# Designing a nanobody against a Prevotellaceae DUF4252 domain-containing protein

The target, a DUF4252 domain-containing protein: MSFFNKPMLMKKILWMLLLLVNFQWVSAQEAQALINEFKTQKSAEYMNVSHAMMGIAALKVKNDNVKALLKQIKTMKILELSECDKNVRKKFIEKAQKLTVKGYEECTRVRDGDDNTLILMKGNDKVINELLVLSNDKNDCTCVLVIGQIDMNSLQGVIDMVKANAD

The starting nanobody, numbered sequentially rather than by an antibody scheme: QVQLVESGGGLVQPGGSLRLSCAASGFTVSDVMINWYRQVPGQGLEWVTSILASGRTFYADSVKGRFTVSRDNPKSTVSLQMNSLKPEDTGVYYCMAFVARKGIRSHWGQGTQVTVSS

Computed backbone of the complex, before any changes:
């Protein structure tokens, strides 16, 4: 009786906890894990705009529409691969495209000569929790991961904010 | 040359239906997110619906259940089926796409008028 009660119950609880941890880890990390893998590449540059910095920026902005957009953003992770080897940039793009099998959906996928744009999102019918914007051309390769609670009606404004080009 | 041309607008009574079309050229319509916006007189632009490259669709709460967006890839068109129309749906309807060249650029159609009136 005591053989089955204590050691077997503890083993079953441990296995259930390990399964929960692994499932949560996989679900929470795919786009962030991709950025973390490549931020250490030779000549890669990385910046993380923290929740505190988003909050401070929102307080200082006078435009109510821009202020509302900033409040929807928890953090923004910017990865510059422009000076990386072409093979590193190609591998990053290929791995980013494979995020679609990990619950990310393609908003936009455009290939036009030297230019490649990929916009991926993850969320539900009302709220975008992750938005990945990848822009690659002859000279530049930039990836921005936006994390937050972004309404679908704000999606265009957020994309405009993260564009590398003021146009 | 990227171009978007809306059509199918008109005058309809409350409860009626219209089908708008957005004809796309200069890009592959299945590669980009296509959005519908409307301009209500005296108000700003309002987002109505989106269809992603993946084919997933999203709707504003004010139109959900009444409007259906769809894409015909061989014809390079996106359609907006509008049922159970209300006077509040009156406005100029625009389609928009994000198309990449040097960076992401939004491209807008010229708009089509929808009037819902008795």
């Amino acid at each position: 009786m005591s053989f089955f009660n204590k050691p077997m119950l503890m083993k079953k609880i441990l296995w259930m906890l390990l399964l929960l941890v692994n499932f949560q880890w996989v679900s929470a990390q795919e786009a962030q894990a991709l950025i973390n893998e490549f931020k250490t590449q030779k000549s890669a540059e990385y910046m993380n705009v923290s929740h505190a910095m988003m909050g401070i920026a929102a307080l200082k902005v006078k435009n109510d529409n821009v202020k509302a957009l900033l409040k929807q953003i928890k953090t923004m992770k910017i990865l510059e691969l422009s000076e990386c080897d072409k093979n590193v940039r190609k591998k990053f793009i290929e791995k980013a495209q494979k995020l679609t099998v990990k619950g990310y959906e393609e908003c936009t996928r455009v290939r036009d000569g030297d230019d490649n744009t990929l916009i991926l999102m993850k969320g539900n019918d009302k709220v975008i929790n992750e938005l990945l914007v990848l822009s690659n051309d002859k000279n530049d390769c930039t990836c921005v991961l936006v994390i937050g609670q972004i309404d679908m009606n704000s999606l265009q404004g957020v994309i405009d904010m993260v564009k590398a080009n003021a146009d | 040359q990227v171009q978007l041309v809306e059509s199918g607008g008109g005058l309809v009574q409350p409860g009626g239906s219209l089908r708008l079309s957005c004809a796309a050229s200069g890009f592959t319509v299945s590669d980009v997110m296509i959005n519908w916006y409307r301009q209500v007189p005296g108000q700003g632009l309002e987002w109505v619906t989106s269809i992603l490259a993946s084919g997933r669709t999203f709707y504003a709460d004010s139109v959900k259940g009444r409007f259906t967006v769809s894409r015909d890839n061989p014809k390079s068109t996106v359609s907006l089926q509008m049922n159970s129309l209300k006077p509040e749906d009156t406005g100029v309807y625009y389609c928009m796409a994000f198309v990449a060249r040097k960076g992401i650029r939004s491209h807008w159609g010229q708009g089509t008028q929808v009037t819902v009136s008795s």

All structures and binding outcomes here are computer predictions, not measurements.

## CDR2 and CDR3 at the target's strands

Step 1. After Leu52→Glu, Phe98→Ile and Ser106→Pro, the binder is predicted to lose much of its affinity. In the starting design, Leu52 rests on target Cys107 and Met121, and Phe98 on target Gln156 and Ile159. The variant finds no reliable pose. A carboxylate near target Glu105 may be unfavorable, but the three effects cannot be separated.

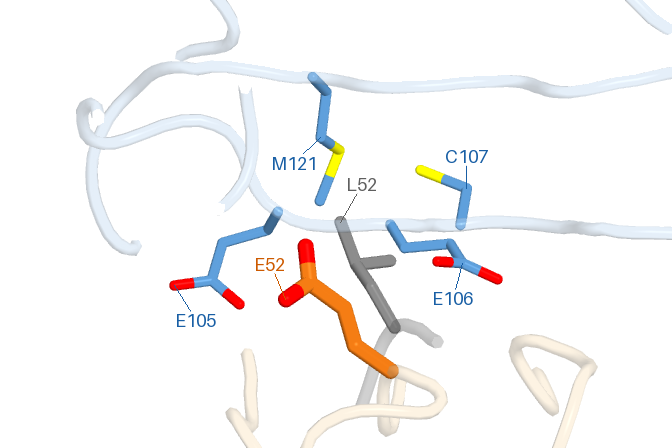
Leu52→Glu, old side chain gray and new orange, beside target Glu105, Glu106, Cys107 and Met121 in blue. The close-ups each come from a single predicted structure, whose polar contacts are dashed; the text goes by what most predictions agree on, which may be fewer bonds.

Step 2. In terms of predicted binding, Arg56→Lys, Ile104→Val and Ser106→Ala make the binder far superior to the starting design. Lys56 stays against target Glu105 but lacks arginine's salt bridge to Asp125. Val104 keeps target Ile119 and trades Thr117 and Lys163 for Ile159, while Ala106 settles against target Gln156. Framework Tyr37 gains a hydrogen bond to the target's Met152 backbone. The smaller side chains may allow closer seating. This design becomes the incumbent, the best so far.

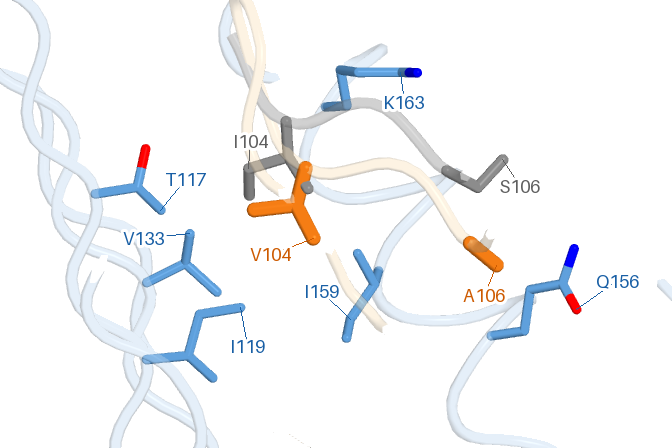
Ile104→Val and Ser106→Ala with target Ile119, Gln156, Ile159 and Lys163.

Step 3. Ser54→Ala in CDR2 is expected to weaken binding. Serine hydrogen-bonds to target Glu105 and pairs backbones with Glu106, whereas alanine only grazes Glu106. The hydroxyl probably helps anchor the loop to this acidic strand.

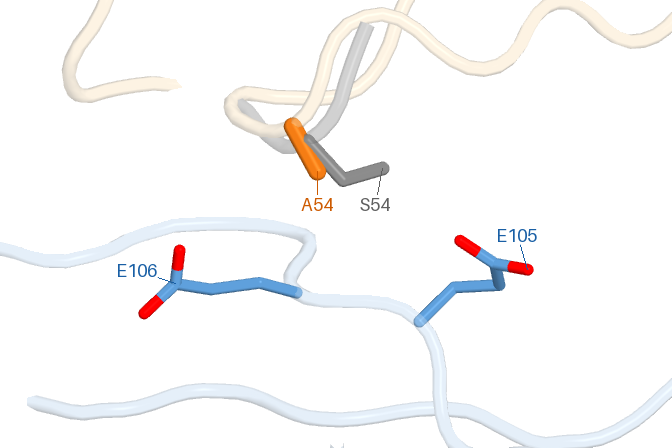
Ser54→Ala with target Glu105 and Glu106.

Step 4. The Leu52→Ile variant is predicted to bind far more weakly than the incumbent. Both isomers touch target Glu105, Cys107 and Met121, so their own contacts do not explain the drop. Small shifts occur elsewhere, including loss of the hydrogen bond from binder Tyr37.

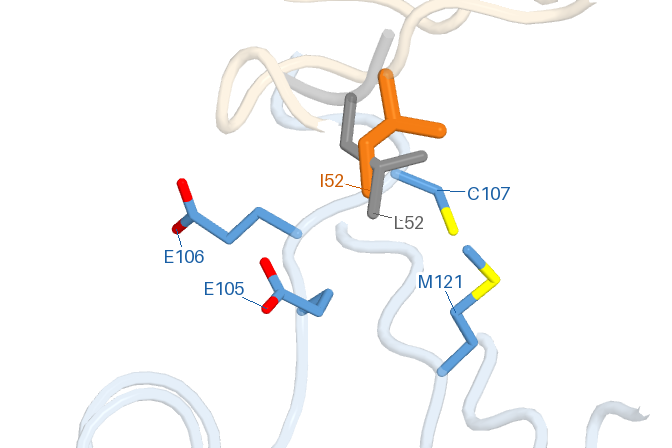
Leu52→Ile with target Glu105, Glu106, Cys107 and Met121.

## The target's helix and neighboring loop

Step 5. Introducing Phe98→Tyr, Gly103→Ala and Arg105→Gly into CDR3 lowers the predicted affinity. Tyr98 keeps target Gln156 and Ile159 but loses Leu155, and Ala103 makes no lasting contact. Removing binder Arg105 takes a like charge away from target Lys163, yet any benefit is apparently outweighed.

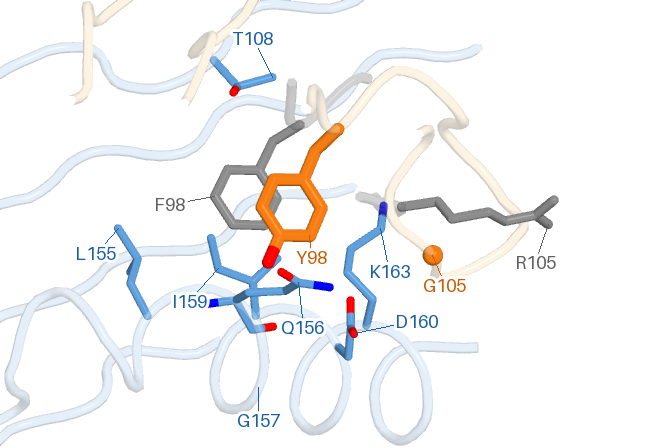
Phe98→Tyr and Arg105→Gly with target Leu155, Gln156, Ile159, Asp160 and Lys163.

Step 6. After Phe98→Tyr alone, the binder shows a large loss in computed affinity. The ring leaves target Leu155 and Ile159 and hydrogen-bonds to Asp160. This suggests that the site prefers a wholly nonpolar side chain, and that a new hydrogen bond need not repay lost hydrophobic contact.

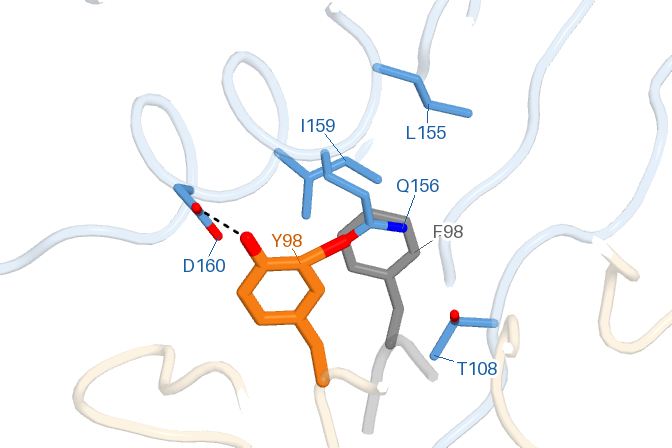
Phe98→Tyr with target Leu155, Gln156, Ile159 and Asp160.

Step 7. In modelled binding, Phe58→Asn in CDR2 makes the binder far inferior to the incumbent. Phenylalanine covers target Met121, Asn124, Asp125 and Met152, while asparagine reaches only Asp125. A short polar amide is probably a poor partner for the two methionines.

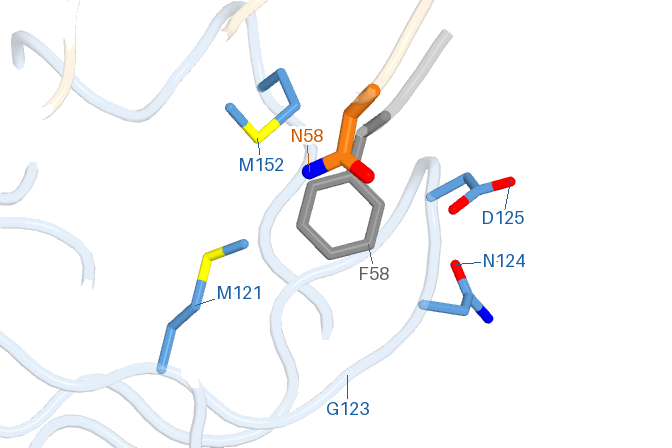
Phe58→Asn with target Met121, Asn124, Asp125 and Met152.

Step 8. Phe58→Leu is expected to improve binding. Leucine retains target Met121 and Asp125, and far away binder Arg101 gains a salt bridge to target Asp112. Leucine touches less than phenylalanine, so local contacts do not explain the gain, but the comparison with asparagine suggests that nonpolar character matters more than a ring. This variant is the new incumbent.

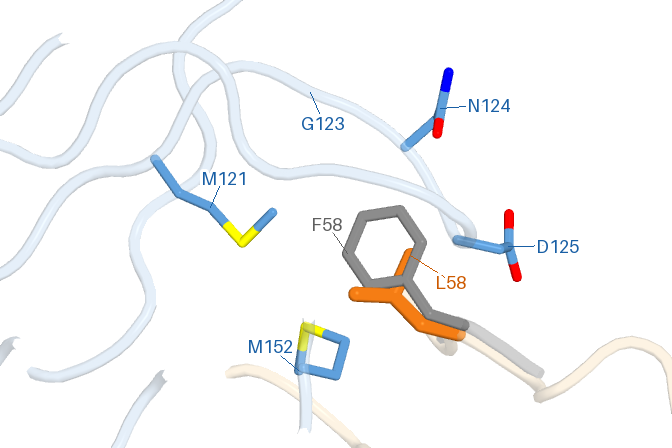
Phe58→Leu with target Met121, Asn124, Asp125 and Met152.

## The hydrophobic patch between strands and helix

Step 9. The variant with Met33→Trp in CDR1 and Phe98→Ile is predicted to bind more strongly than the incumbent. Trp33 preserves methionine's backbone bonds to target Cys107 and Thr108 and its side-chain contacts with Cys107 and Leu155, then adds Ile119, Ile128 and Leu131. Ile98 holds target Leu155 and Ile159 but releases Gln156. The broad indole plausibly fills the patch better, although neither mutation is tested alone. The incumbent now carries both.

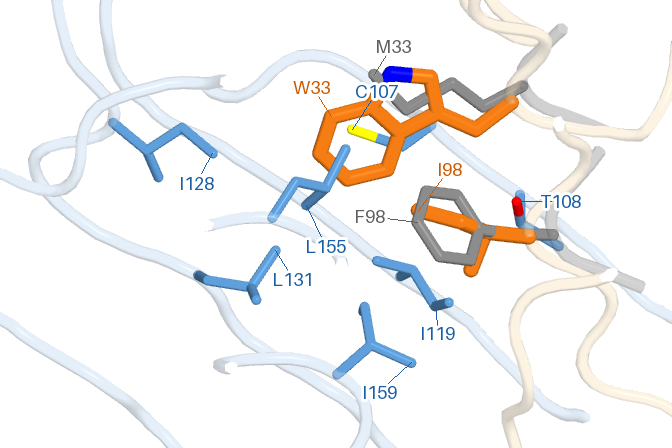
Met33→Trp and Phe98→Ile with target Cys107, Ile119, Ile128, Leu131, Leu155 and Ile159.

Step 10. Introducing Trp33→Glu sharply decreases the predicted affinity, and no dependable pose remains. Tryptophan lies among the target's isoleucines and leucines, where glutamate would probably have to shed water without finding a countercharge.

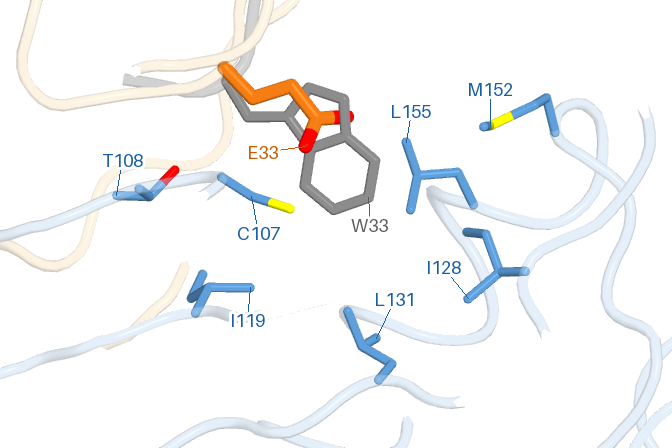
Trp33→Glu, drawn on the incumbent's pose, with target Ile119, Ile128, Leu131 and Leu155.

Step 11. After Ser54→His, Ile98→Tyr and Ala100→Asn, the modelled affinity falls far below the incumbent's. His54 hydrogen-bonds to target Glu106 but loses serine's backbone pairing and its bond to Glu105. Asn100 only brushes target Thr117, where alanine sat snugly. Tyr98 keeps target Leu155 and Ile159 and adds a bond to the Gln156 backbone. Losing Ser54 and placing tyrosine at 98 have each cost before, but blame cannot be assigned here.

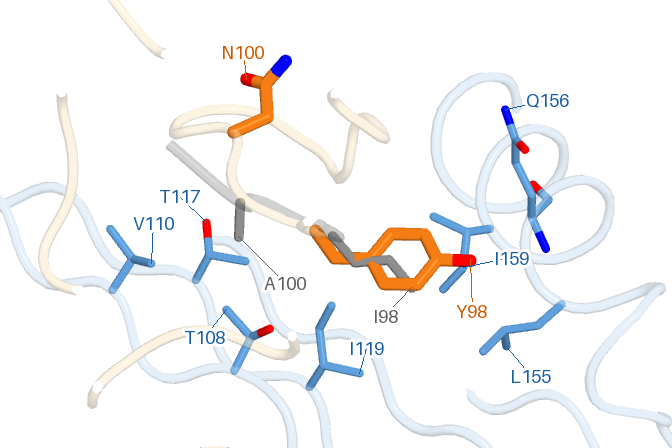
Ile98→Tyr and Ala100→Asn with target Thr117, Leu155, Gln156 and Ile159.

## Loop contacts around the patch

Step 12. In terms of computed binding, Ala100→Pro in CDR3 leaves the binder on par with the incumbent. Proline keeps target Thr117 and adds Val110, while binder Arg101 loses its salt bridge to target Asp112. Either compact nonpolar residue seems to fit, and alanine stays.

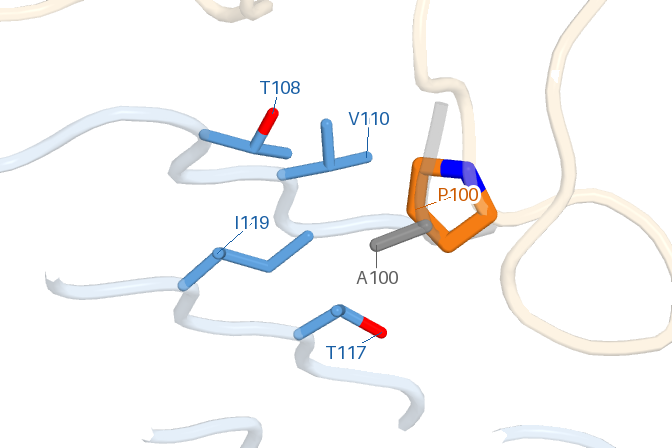
Ala100→Pro with target Thr108, Val110, Thr117 and Ile119.

Step 13. Asp31→Ser, Val32→Ile and Leu52→Gln are together expected to weaken binding. Ser31 keeps the backbone pairing with target Arg109 but cannot form aspartate's salt bridge, and Ile32, like valine, only skims the target. Gln52 retains target Cys107 but leaves Glu105, which also loses its salt bridge to binder Lys56. The lost charge pairs may contribute.

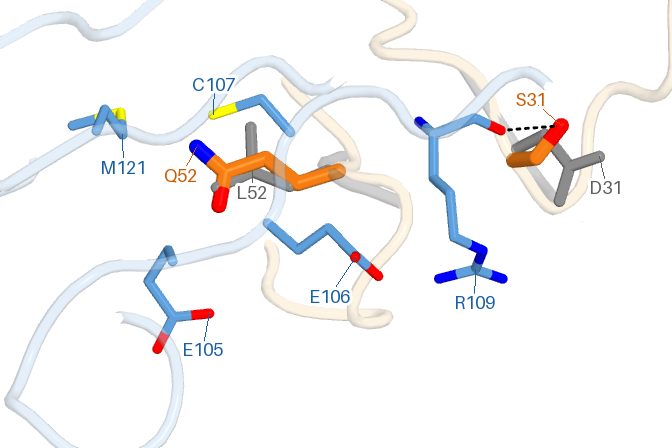
Asp31→Ser and Leu52→Gln with target Glu105, Cys107 and Arg109.

Step 14. The variant with Asp31→Glu, Val104→Lys and Arg105→Tyr is predicted to bind about as well as the incumbent, which stays. Glu31 still lies along target Arg109, without the salt bridge. Lys104 gives up valine's hold on target Val133, Ile159 and Lys163, but Tyr105 takes over all three and hydrogen-bonds to target Ser135. One binder residue apparently compensates for its neighbor.

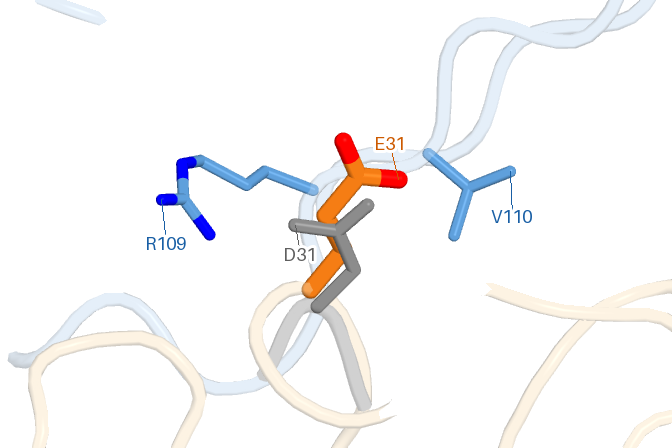
Asp31→Glu with target Arg109 and Val110.

Step 15. Introducing Trp33→Tyr, Ile98→Glu and Arg101→Asn greatly reduces the predicted affinity. The pose shifts, and Tyr33 misses target Ile119, Ile128 and Leu131. Glu98 leaves target Leu155 and Ile159 for a salt bridge with Lys163, close to the like charge of Asp160. Asn101 hydrogen-bonds to target Asp112 in place of a salt bridge. The new polar contacts probably cannot replace the lost hydrophobic ones.

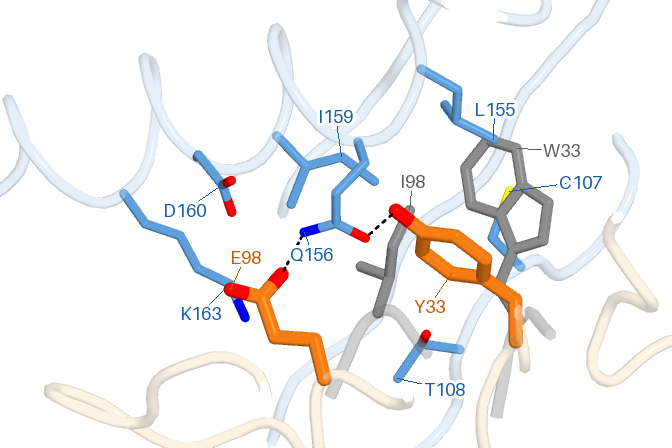
Trp33→Tyr and Ile98→Glu with target Leu155, Gln156, Ile159, Asp160 and Lys163.

Step 16. After Arg101→Gly, the binder is predicted to match the incumbent in affinity, and arginine is kept. Glycine gives up both the contact and the salt bridge with target Asp112. That pair apparently adds little, as is common when charges are exposed to water.

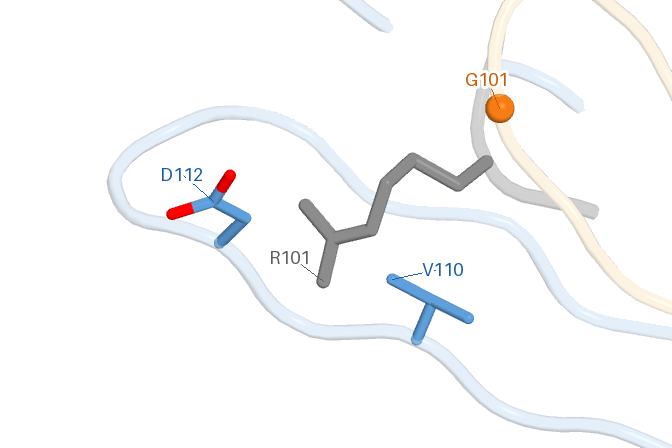
Arg101→Gly with target Val110 and Asp112.

Step 17. In predicted binding, Leu52→Val makes the binder neither better nor worse, so leucine stays. Valine keeps target Cys107 and loses Glu105. It branches at the β-carbon just as isoleucine does, so branching alone cannot explain step 4, although that step used an earlier incumbent.

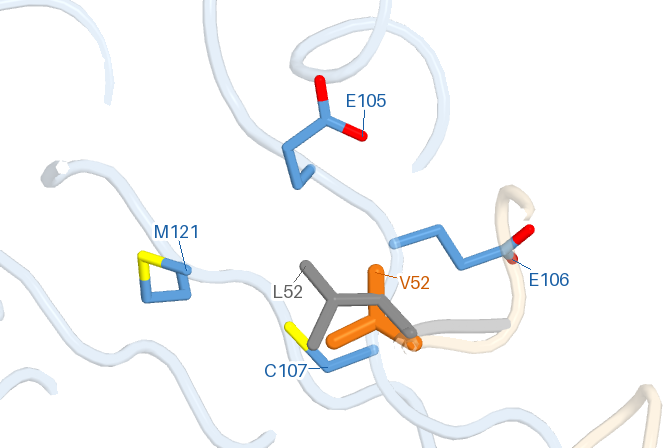
Leu52→Val with target Glu105, Glu106, Cys107 and Met121.

## The whole interface

The best design is the one from step 9: QVQLVESGGGLVQPGGSLRLSCAASGFTVSDVWINWYRQVPGQGLEWVTSILASGKTLYADSVKGRFTVSRDNPKSTVSLQMNSLKPEDTGVYYCMAIVARKGVRAHWGQGTQVTVSS

It carries Met33→Trp, Arg56→Lys, Phe58→Leu, Phe98→Ile, Ile104→Val and Ser106→Ala. It is predicted to bind far better than the starting design, and its interface is modelled with confidence.

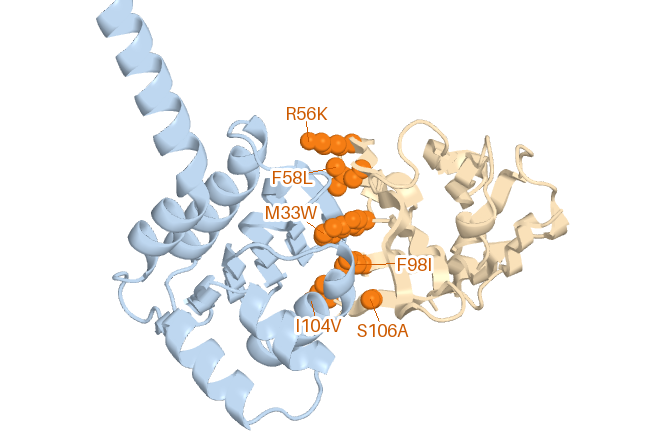
The final complex, target pale blue and binder pale orange, with side chains that differ from the start as orange spheres.

The predictions favor a binder that covers the target's hydrophobic patch. They support tryptophan at binder position 33, against target Ile119, Ile128, Leu131 and Leu155, together with a nonpolar residue such as isoleucine at 98, against target Leu155 and Ile159. Leucine is preferred at binder position 58, and the surface around target Val133 and Ile159 can apparently be covered from either 104 or 105.

The favored designs also pair their backbone with the target strand from Glu106 to Arg109, using binder positions 31, 33, 53 and 54. Serine suits 54, where it bonds to target Glu105, and leucine or valine suits 52. Binder position 100 accepts alanine or proline, and the salt bridge from Arg101 appears dispensable.

The predictions disfavor glutamate at 33, tyrosine at 98, asparagine at 58, alanine at 54 and isoleucine at 52. Above all, they argue against trading hydrophobic contact at the center of the interface for a hydrogen bond or a charge.